# A helical minibinder against 6-carboxy-5,6,7,8-tetrahydropterin synthase

The starting design was a 76-residue minibinder that laid its second and third helices against 6-carboxy-5,6,7,8-tetrahydropterin synthase from the PVC group of bacteria. Nothing here was measured; every structure and every effect on binding is a computed prediction.

Target sequence: MLTVSKQCQFDAAHVLTRHEGQCRNLHGHTYRVIVEVAEAEEGSDMVIDFKDLKQVIREVILDRFDHAFIYNEASESECEIAAVIAKHGMKSAGLPFRSTAENLARHFYDALATRVNVVAVKVFETPESCAEYRRDAGGRP

Starting binder sequence: GERLTPEEILEIANEIEEEVRKEDWEGEEDKEFYVALQVAIQILRNAVRRGNEEGARKMLEAIIAIYELMQEERKR

This is the structural model for those sequences.
């Protein structure tokens, strides 16, 4: 299976509220995301134009998450912070779960899968640590 | 005028944060502004680190706007 990869970066902040709230865990990260895409048709000599993949990544990831406060919609405290962020004209991005690297990878994969033949998404919160969500063998119809 | 460098952007943001700390902000509204300011500063620091000048400038504009609102609240 022929694949290509492209990466992007964005800067965002989030809070880890499950750790008993004893940490003032409002932290900014430069997230790095690597998107792996397979050929749309079997036996194709080209997977996807990198300019098109770049545009899809911009629309699916960067437009929503770059310079955003990422929050868990199930957390009252994080929702309160997001409301404050919105009052001041800043961007926020709500998720139905905690904003862990694992959950971001899954989220980005699901969103990208509606646009491209995505195989895997890796998310790095730091240069040393990543989470990967990968398609199951035989998963793409 | 000339565009601010990422280092100058960061320096201005740090000065505002220091002034906010010196002014001993209190109350719910003051805490609300402080939280928003800290979010913007955290994002700005990362943008500066990787050379994202546009992102850093957007966050600095937000920081300045928040700080101006804080100052207007104090006058009332």
């Amino acid at each position: 299976m022929l694949t290509v990869s492209k990466q992007c970066q964005f800067d965002a902040a989030h809070v880890l509220t499950r750790h008993e709230g004893q940490c003032r865990n409002l932290h900014g990260h430069t997230y790095r995301v690597i998107v792996e895409v397979a050929e749309a048709e079997e036996g194709s000599d080209m997977v996807i134009d990198f300019k098109d993949l770049k545009q899809v990544i911009r629309e699916v990831i960067l437009d929503r998450f770059d310079h955003a406060f990422i929050y868990n919609e199930a957390s009252e405290s994080e929702c309160e912070i997001a409301a404050v962020i919105a009052k001041h004209g800043m961007k926020s991005a709500g998720l139905p779960f905690r904003s862990t690297a694992e959950n971001l990878a899954r989220h980005f994969y699901d969103a990208l899968a509606t646009r491209v033949n995505v195989v895997a998404v890796k998310v790095f919160e730091t240069p040393e640590s990543c989470a990967e969500y990968r398609r199951d063998a035989g998963g793409r119809p | 005028g000339e565009r601010l460098t990422p280092e100058e952007i960061l320096e201005i943001a740090n000065e505002i944060e220091e002034e906010v700390r010196k002014e001993d902000w209190e109350g719910e509204e003051d805490k609300e502004f402080y939280v928003a300011l800290q979010v913007a500063i955290q994002i700005l620091r990362n943008a500066v680190r990787r050379g994202n000048e546009e992102g850093a400038r957007k966050m600095l504009e937000a920081i300045i706007a928040i700080y101006e609102l804080m100052q207007e609240e104090r006058k009332r």

Helix 2 made most of the contacts. Near its beginning, binder residues E32, F33, V35 and A36 rested on a target helix carrying I81, V84 and H88. In its middle, V39 met the target's hydrophobic L26, F69 and I85, while I43 lay across target D11, A12, A13, H67 and A68. At its far end, N46 and R50 reached a polar edge around target D11 and T30. From helix 3, M59, A62 and I66 touched target H67, M90 and H88, respectively.

Each trial introduced mutations into the best binder so far, called the parent.

## The two binder helices and the polar edge

In trial 1, the binder bearing I43Q/I66M was predicted to engage the target far less tightly than the parent. No reliable bound arrangement emerged. An amide replaced the hydrophobic side chain spanning target A13 and H67, and a flexible methionine replaced the isoleucine against target H88. Losing packing with nothing to compensate may have been the cause, but the two mutations were not separated.

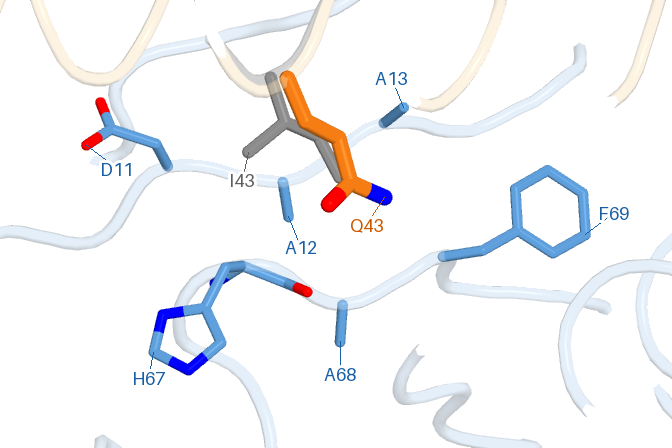
I43Q laid onto the parent's pose near target D11, A13 and H67, with the old side chain gray, the new one orange and target residues blue. These views use one predicted model apiece and draw its polar contacts as dashes; only those that persist from model to model count as bonds in the text.

In trial 2, the computed consequence of K31E/R50K for complex formation was a large loss. Binder K31 had made no steady contact, whereas R50 had formed salt bridges with target D11 and D66. Lysine keeps the charge but lacks arginine's broad guanidinium group, so it may have served two acids less well. The variant could not be placed with confidence, leaving that explanation tentative.

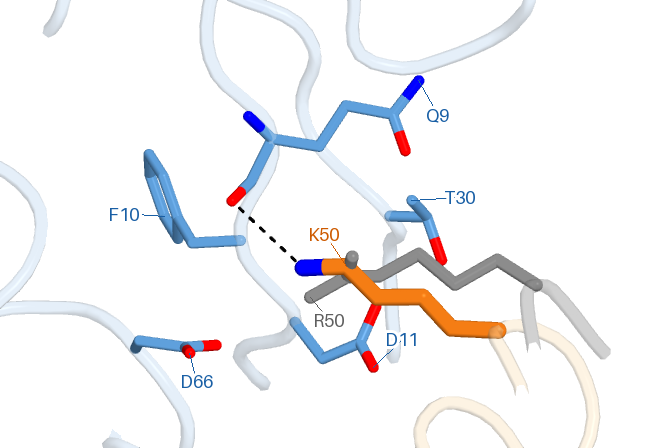
R50K beside target Q9, D11, T30 and D66.

Trial 3, A36L/R50Q/N52Q, greatly weakened predicted affinity. Binder A36, which had rested on target H88, became bulkier, and position 50 lost the charge that had paired with target D11 and D66. Binder N52 had only grazed those acids. Crowding and lost charge pairing were both plausible, but there was no dependable pose to distinguish them.

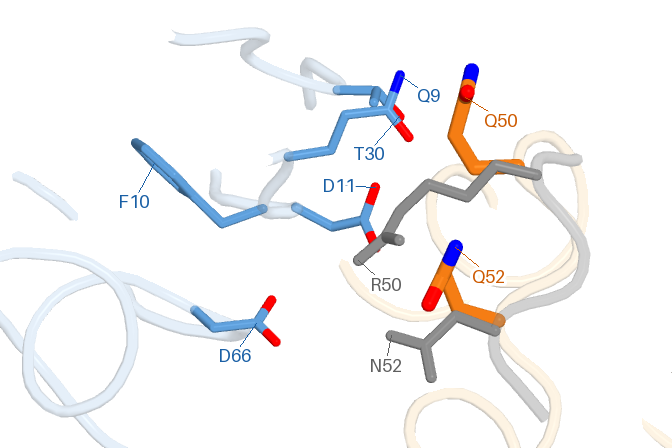
R50Q and N52Q superimposed on the parent's pose, near target D11, T30 and D66.

## The middle of helix 2

The V39F/I43Q variant of trial 4 was expected to bind far more strongly, and it became the parent. F39 kept valine's contacts with target L26, F69 and I85 and extended to A13, A68 and M90. Q43 gave up isoleucine's broad packing and merely brushed target H67. The pose also shifted: binder F33 moved from target H88 to V84, binder E32 gained target E80 and I81, and binder N46 lost its packing on target D11 and its hydrogen bond to the G28 backbone.

Since I43Q had also appeared in trial 1, phenylalanine was the likelier source of the gain, presumably because it filled a hydrophobic pocket that valine had only partly occupied.

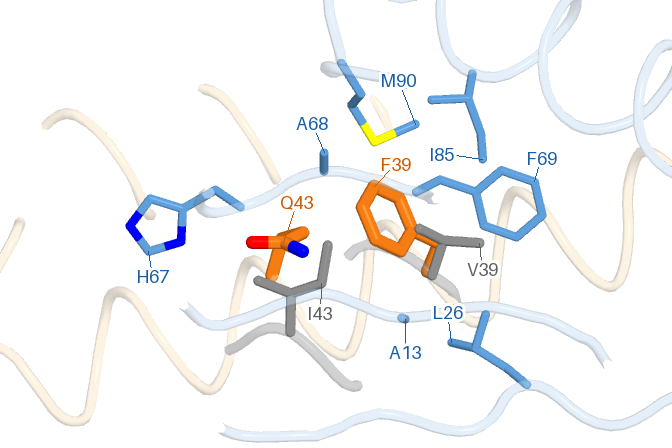
V39F and I43Q among target A13, L26, H67, F69, I85 and M90.

In trial 5, the binder carrying D30Y/F39G/R50K was modelled as holding the target far less tightly than its parent. No credible pose remained. Glycine removed the entire ring from the pocket and is also a poor helix former, which could account for the loss. However, the arginine paired with target D11 changed too, as did binder D30, which had lacked a steady contact.

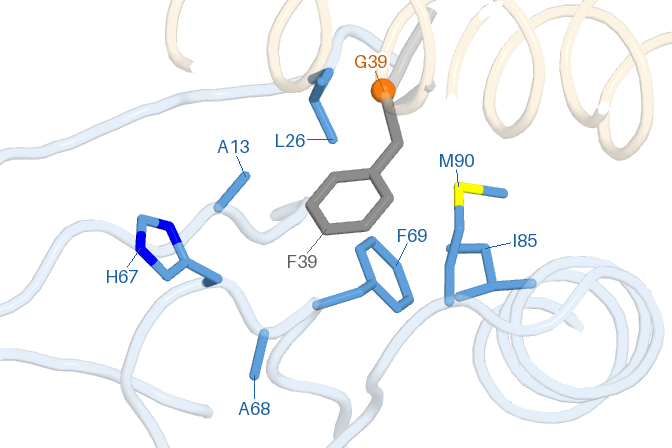
F39G laid onto the parent's pose, with target L26, F69, I85 and M90.

For F39I/A40F/A62H, in trial 6, the predicted result was a large loss in complex formation. Isoleucine, though hydrophobic, lacks the reach and flat face of F39. The other mutations put rings in place of alanines, binder A40 having sat against target M90 and A62 at the fringe of target H88. An underfilled pocket with crowded surroundings was one possible reading, but the variant's placement was too uncertain to confirm it.

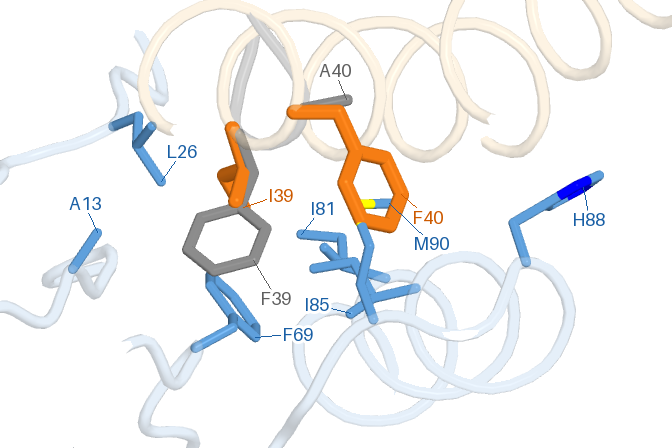
F39I and A40F overlaid on the parent's pose, near target F69, I85, H88 and M90.

## The target's strands and the neighbouring loop

Trial 7, K31E/Q42F/N46K, improved predicted affinity, and all three mutations were carried forward. E31 reached target Q22 and C23 and hydrogen-bonded to the C23 backbone, where lysine had found no steady partner. Binder Q42 had touched only target L26, while F42 also covered A12, A13 and G28, small residues that can leave room for a flat ring. K46 formed a salt bridge with target D11 and a hydrogen bond to T30, whereas the parent's asparagine had made no lasting contact. Any of the three could have contributed.

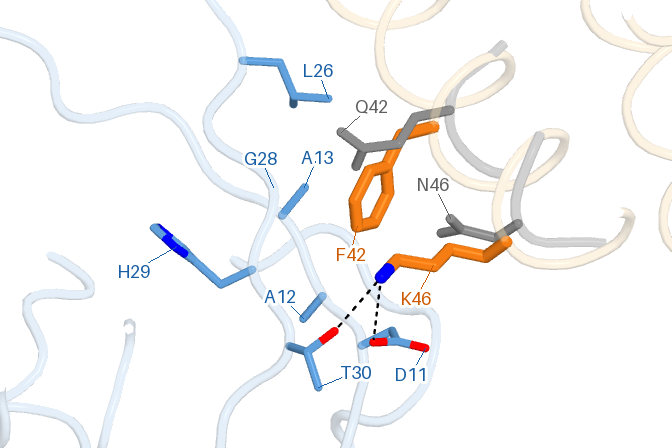
Q42F and N46K against target D11, A12, A13, L26, G28 and T30.

The E31A/M59Y variant of trial 8 was predicted to bind more strongly and became the next parent. A31 exchanged glutamate's contacts with target Q22 and C23 for packing against R24. Y59 lay on target M90, as methionine had in the parent. Elsewhere, binder F42 traded target L26 for H29, binder R50 gained a hydrogen bond to target T30, and binder Q43 lost one to the target's H67 backbone. Aromatic rings pair well with methionine, so tyrosine may have helped, but these mixed changes did not single out a cause.

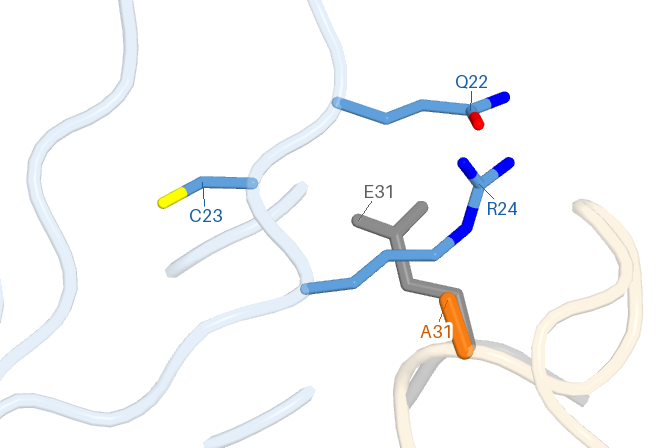
E31A beside target Q22, C23 and R24.

## The target's helix and the surfaces around it

In trial 9, the binder bearing E32I/I66M was computed to engage the target less tightly than the parent. I32 removed a negative charge close to target E80 and still touched E80 and I81, but no longer V84. M66 stayed on target H88. Binder F42 lost target H29 and binder R50 lost its bond to target T30, although Q43 regained its bond to the target's H67 backbone. Any benefit from relieving charge repulsion was apparently outweighed.

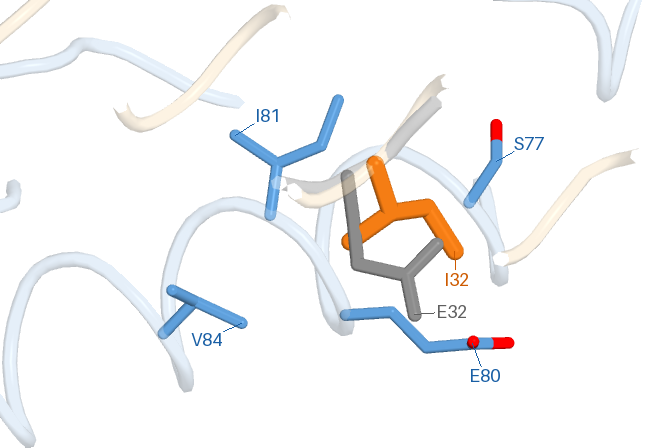
E32I near target S77, E80, I81 and V84.

In trial 10, A31E/F33Y made no appreciable difference to predicted complex formation, so the parent was retained. E31 returned to target Q22 and C23, hydrogen-bonding to the backbone of C23 and R24, and Y33 rested on target V84 just as phenylalanine had. The new bonds may only have repaid the cost of taking glutamate out of water. The result also hinted that M59Y had mattered more than E31A in trial 8.

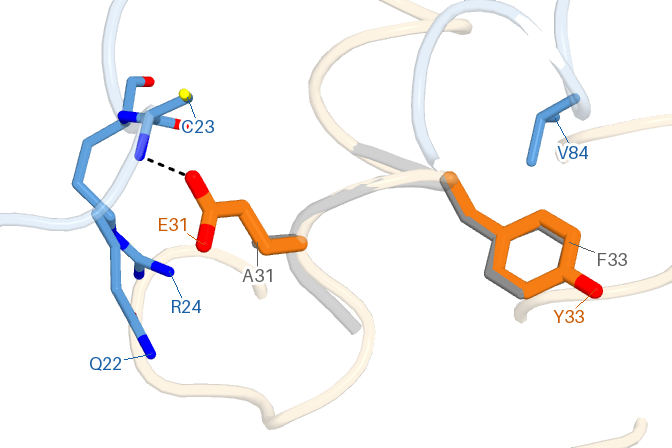
A31E and F33Y with target Q22, C23, R24 and V84.

Trial 11, E26W/F39Y/Y59E, sharply weakened modelled affinity. The variant had no trustworthy pose. Tyrosine added a hydroxyl to the ring that had occupied the hydrophobic pocket, and glutamate put a charge where binder Y59 had met target M90. Either could have been costly in nonpolar surroundings. Binder E26 had bonded to target R24 through its backbone, making the effect of tryptophan there harder to judge.

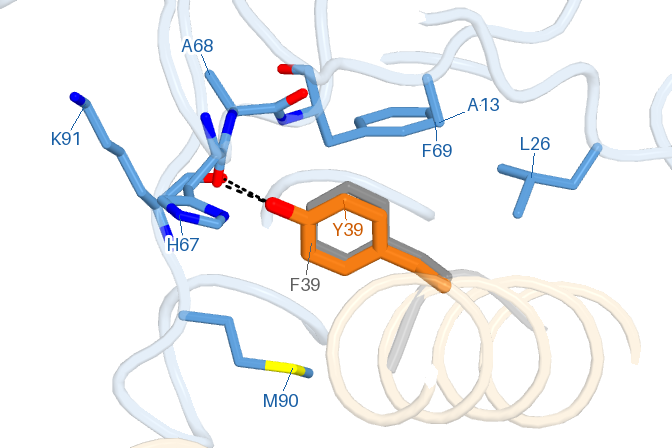
F39Y among target A13, L26, A68, F69 and M90.

The E28Q/A36V variant of trial 12 was expected to bind less strongly. Position 28 lost a faint contact with target Q22, while V36 added target I85 to alanine's contact with V84. Binder E32 came away from target E80 and V84, and binder R50 left its hydrogen bond with target T30 for D66 and H67. The branched valine may have nudged helix 2 out of its seat, gaining a local contact at the expense of the overall fit.

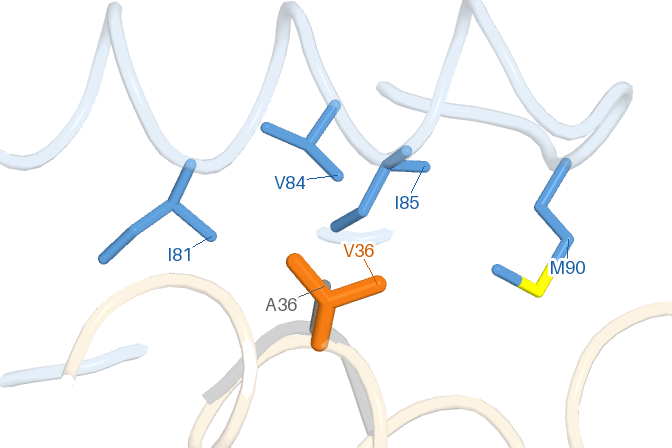
A36V facing target I81, V84, I85 and M90.

In trial 13, the binder with R50K/I66M was predicted to hold the target less tightly than the parent did. K50 preserved the salt bridge to target D11 but not the hydrogen bond to T30. M66 remained against target H88, and binder E32 lost contact with target V84. Both mutations had appeared only in variants predicted to be weaker, suggesting a preference for arginine's extra hydrogen-bond donors and isoleucine's firmer shape, though neither was tested alone.

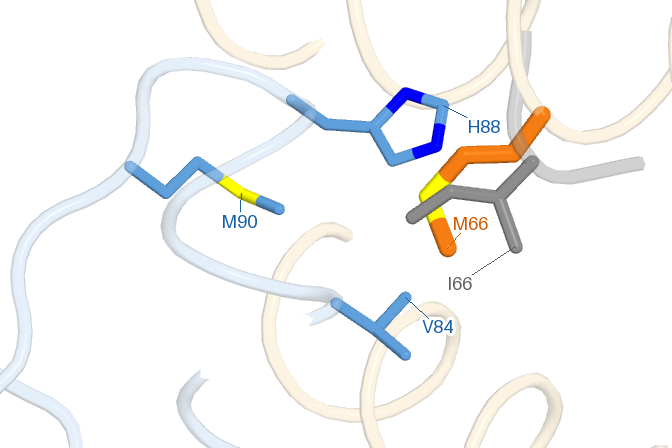
I66M near target V84, H88 and M90.

The computed effect of F42S/I66W on complex formation, in trial 14, was a large loss. Serine removed the ring that had covered target A12, A13, G28 and H29, while tryptophan added considerable bulk at the position facing target H88. Lost packing, crowding or both could have been responsible, and no convincing bound structure was available to decide.

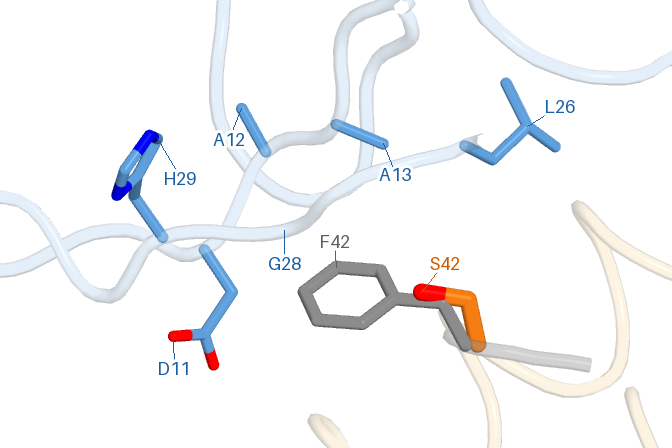
F42S beside target A12, A13, G28 and H29.

## The rim of the interface

Trial 15, E28A/A62G, left predicted affinity about where it was, and the parent stood. Binder position 28 went from skimming target Q22 to skimming R24, and G62 lost alanine's contact with target M90. Neither original side chain appeared to contribute much.

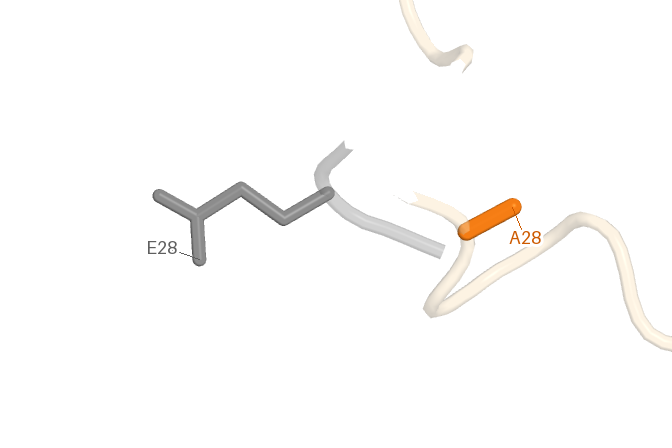
E28A with the parent laid onto the variant's pose and no target residue close enough to draw.

The E32I/A65G variant of trial 16 was expected to bind about as strongly as the parent and was not adopted. I32 lay against target S77, E80 and I81, giving up both the V84 contact and the like-charge approach to E80. Binder position 65 stayed at the very edge of target H88. Because E32I was tolerated here, I66M became the likelier cause of the loss in trial 9, although its retained contact with target H88 did not explain why.

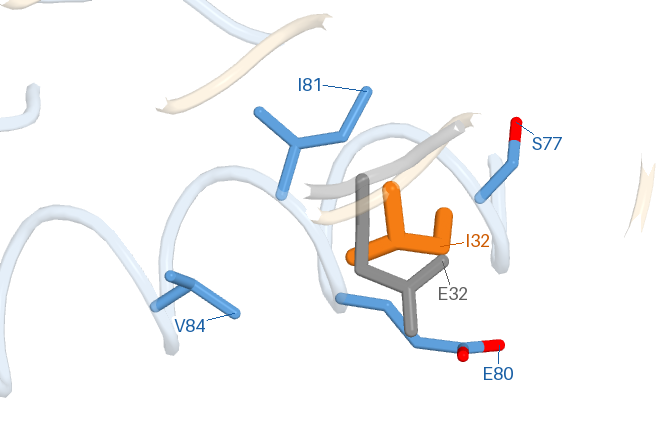
E32I alongside target S77, E80, I81 and V84.

## The interface as a whole

The best design was the one from trial 8. It differed from the start by K31A/V39F/Q42F/I43Q/N46K/M59Y, had a confidently modelled interface, and was predicted to bind far more strongly than the starting design.

Final binder sequence: GERLTPEEILEIANEIEEEVRKEDWEGEEDAEFYVALQFAIFQLRKAVRRGNEEGARKYLEAIIAIYELMQEERKR

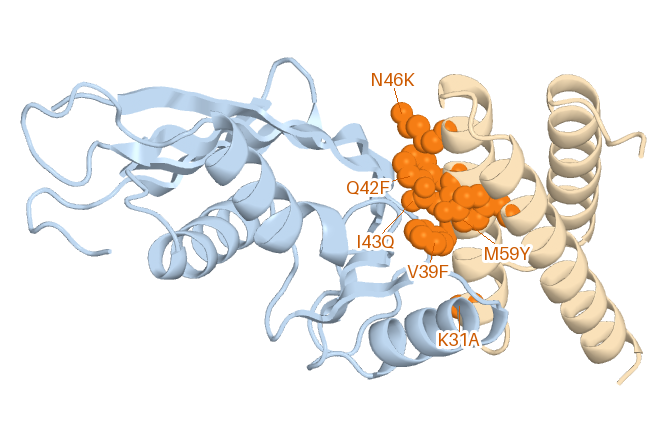
The final complex, with the target pale blue, the binder pale orange and the side chains that differ from the start as orange spheres.

The predictions favored a binder with two phenylalanines on helix 2: F39 in the pocket formed by target A13, L26, A68, F69, I85 and M90, and F42 over the target strands at A12, A13, G28 and H29. Beyond the rings, they favored the positively charged K46 and R50, both meeting target D11 and hydrogen-bonding to T30. Polar Q43 was acceptable in the company of F39. On helix 3, the preferred combination placed Y59 against target M90 and I66 against target H88. Binder positions 28, 31, 32, 33, 62 and 65 each tolerated some change.

The evidence on what to avoid came entirely from combined mutations. Within that limit, the predictions disfavored a smaller or hydroxyl-bearing replacement for binder F39, serine at 42, anything larger than alanine at 36 or 40, an acid at 59, lysine or glutamine at 50, and methionine or tryptophan at 66.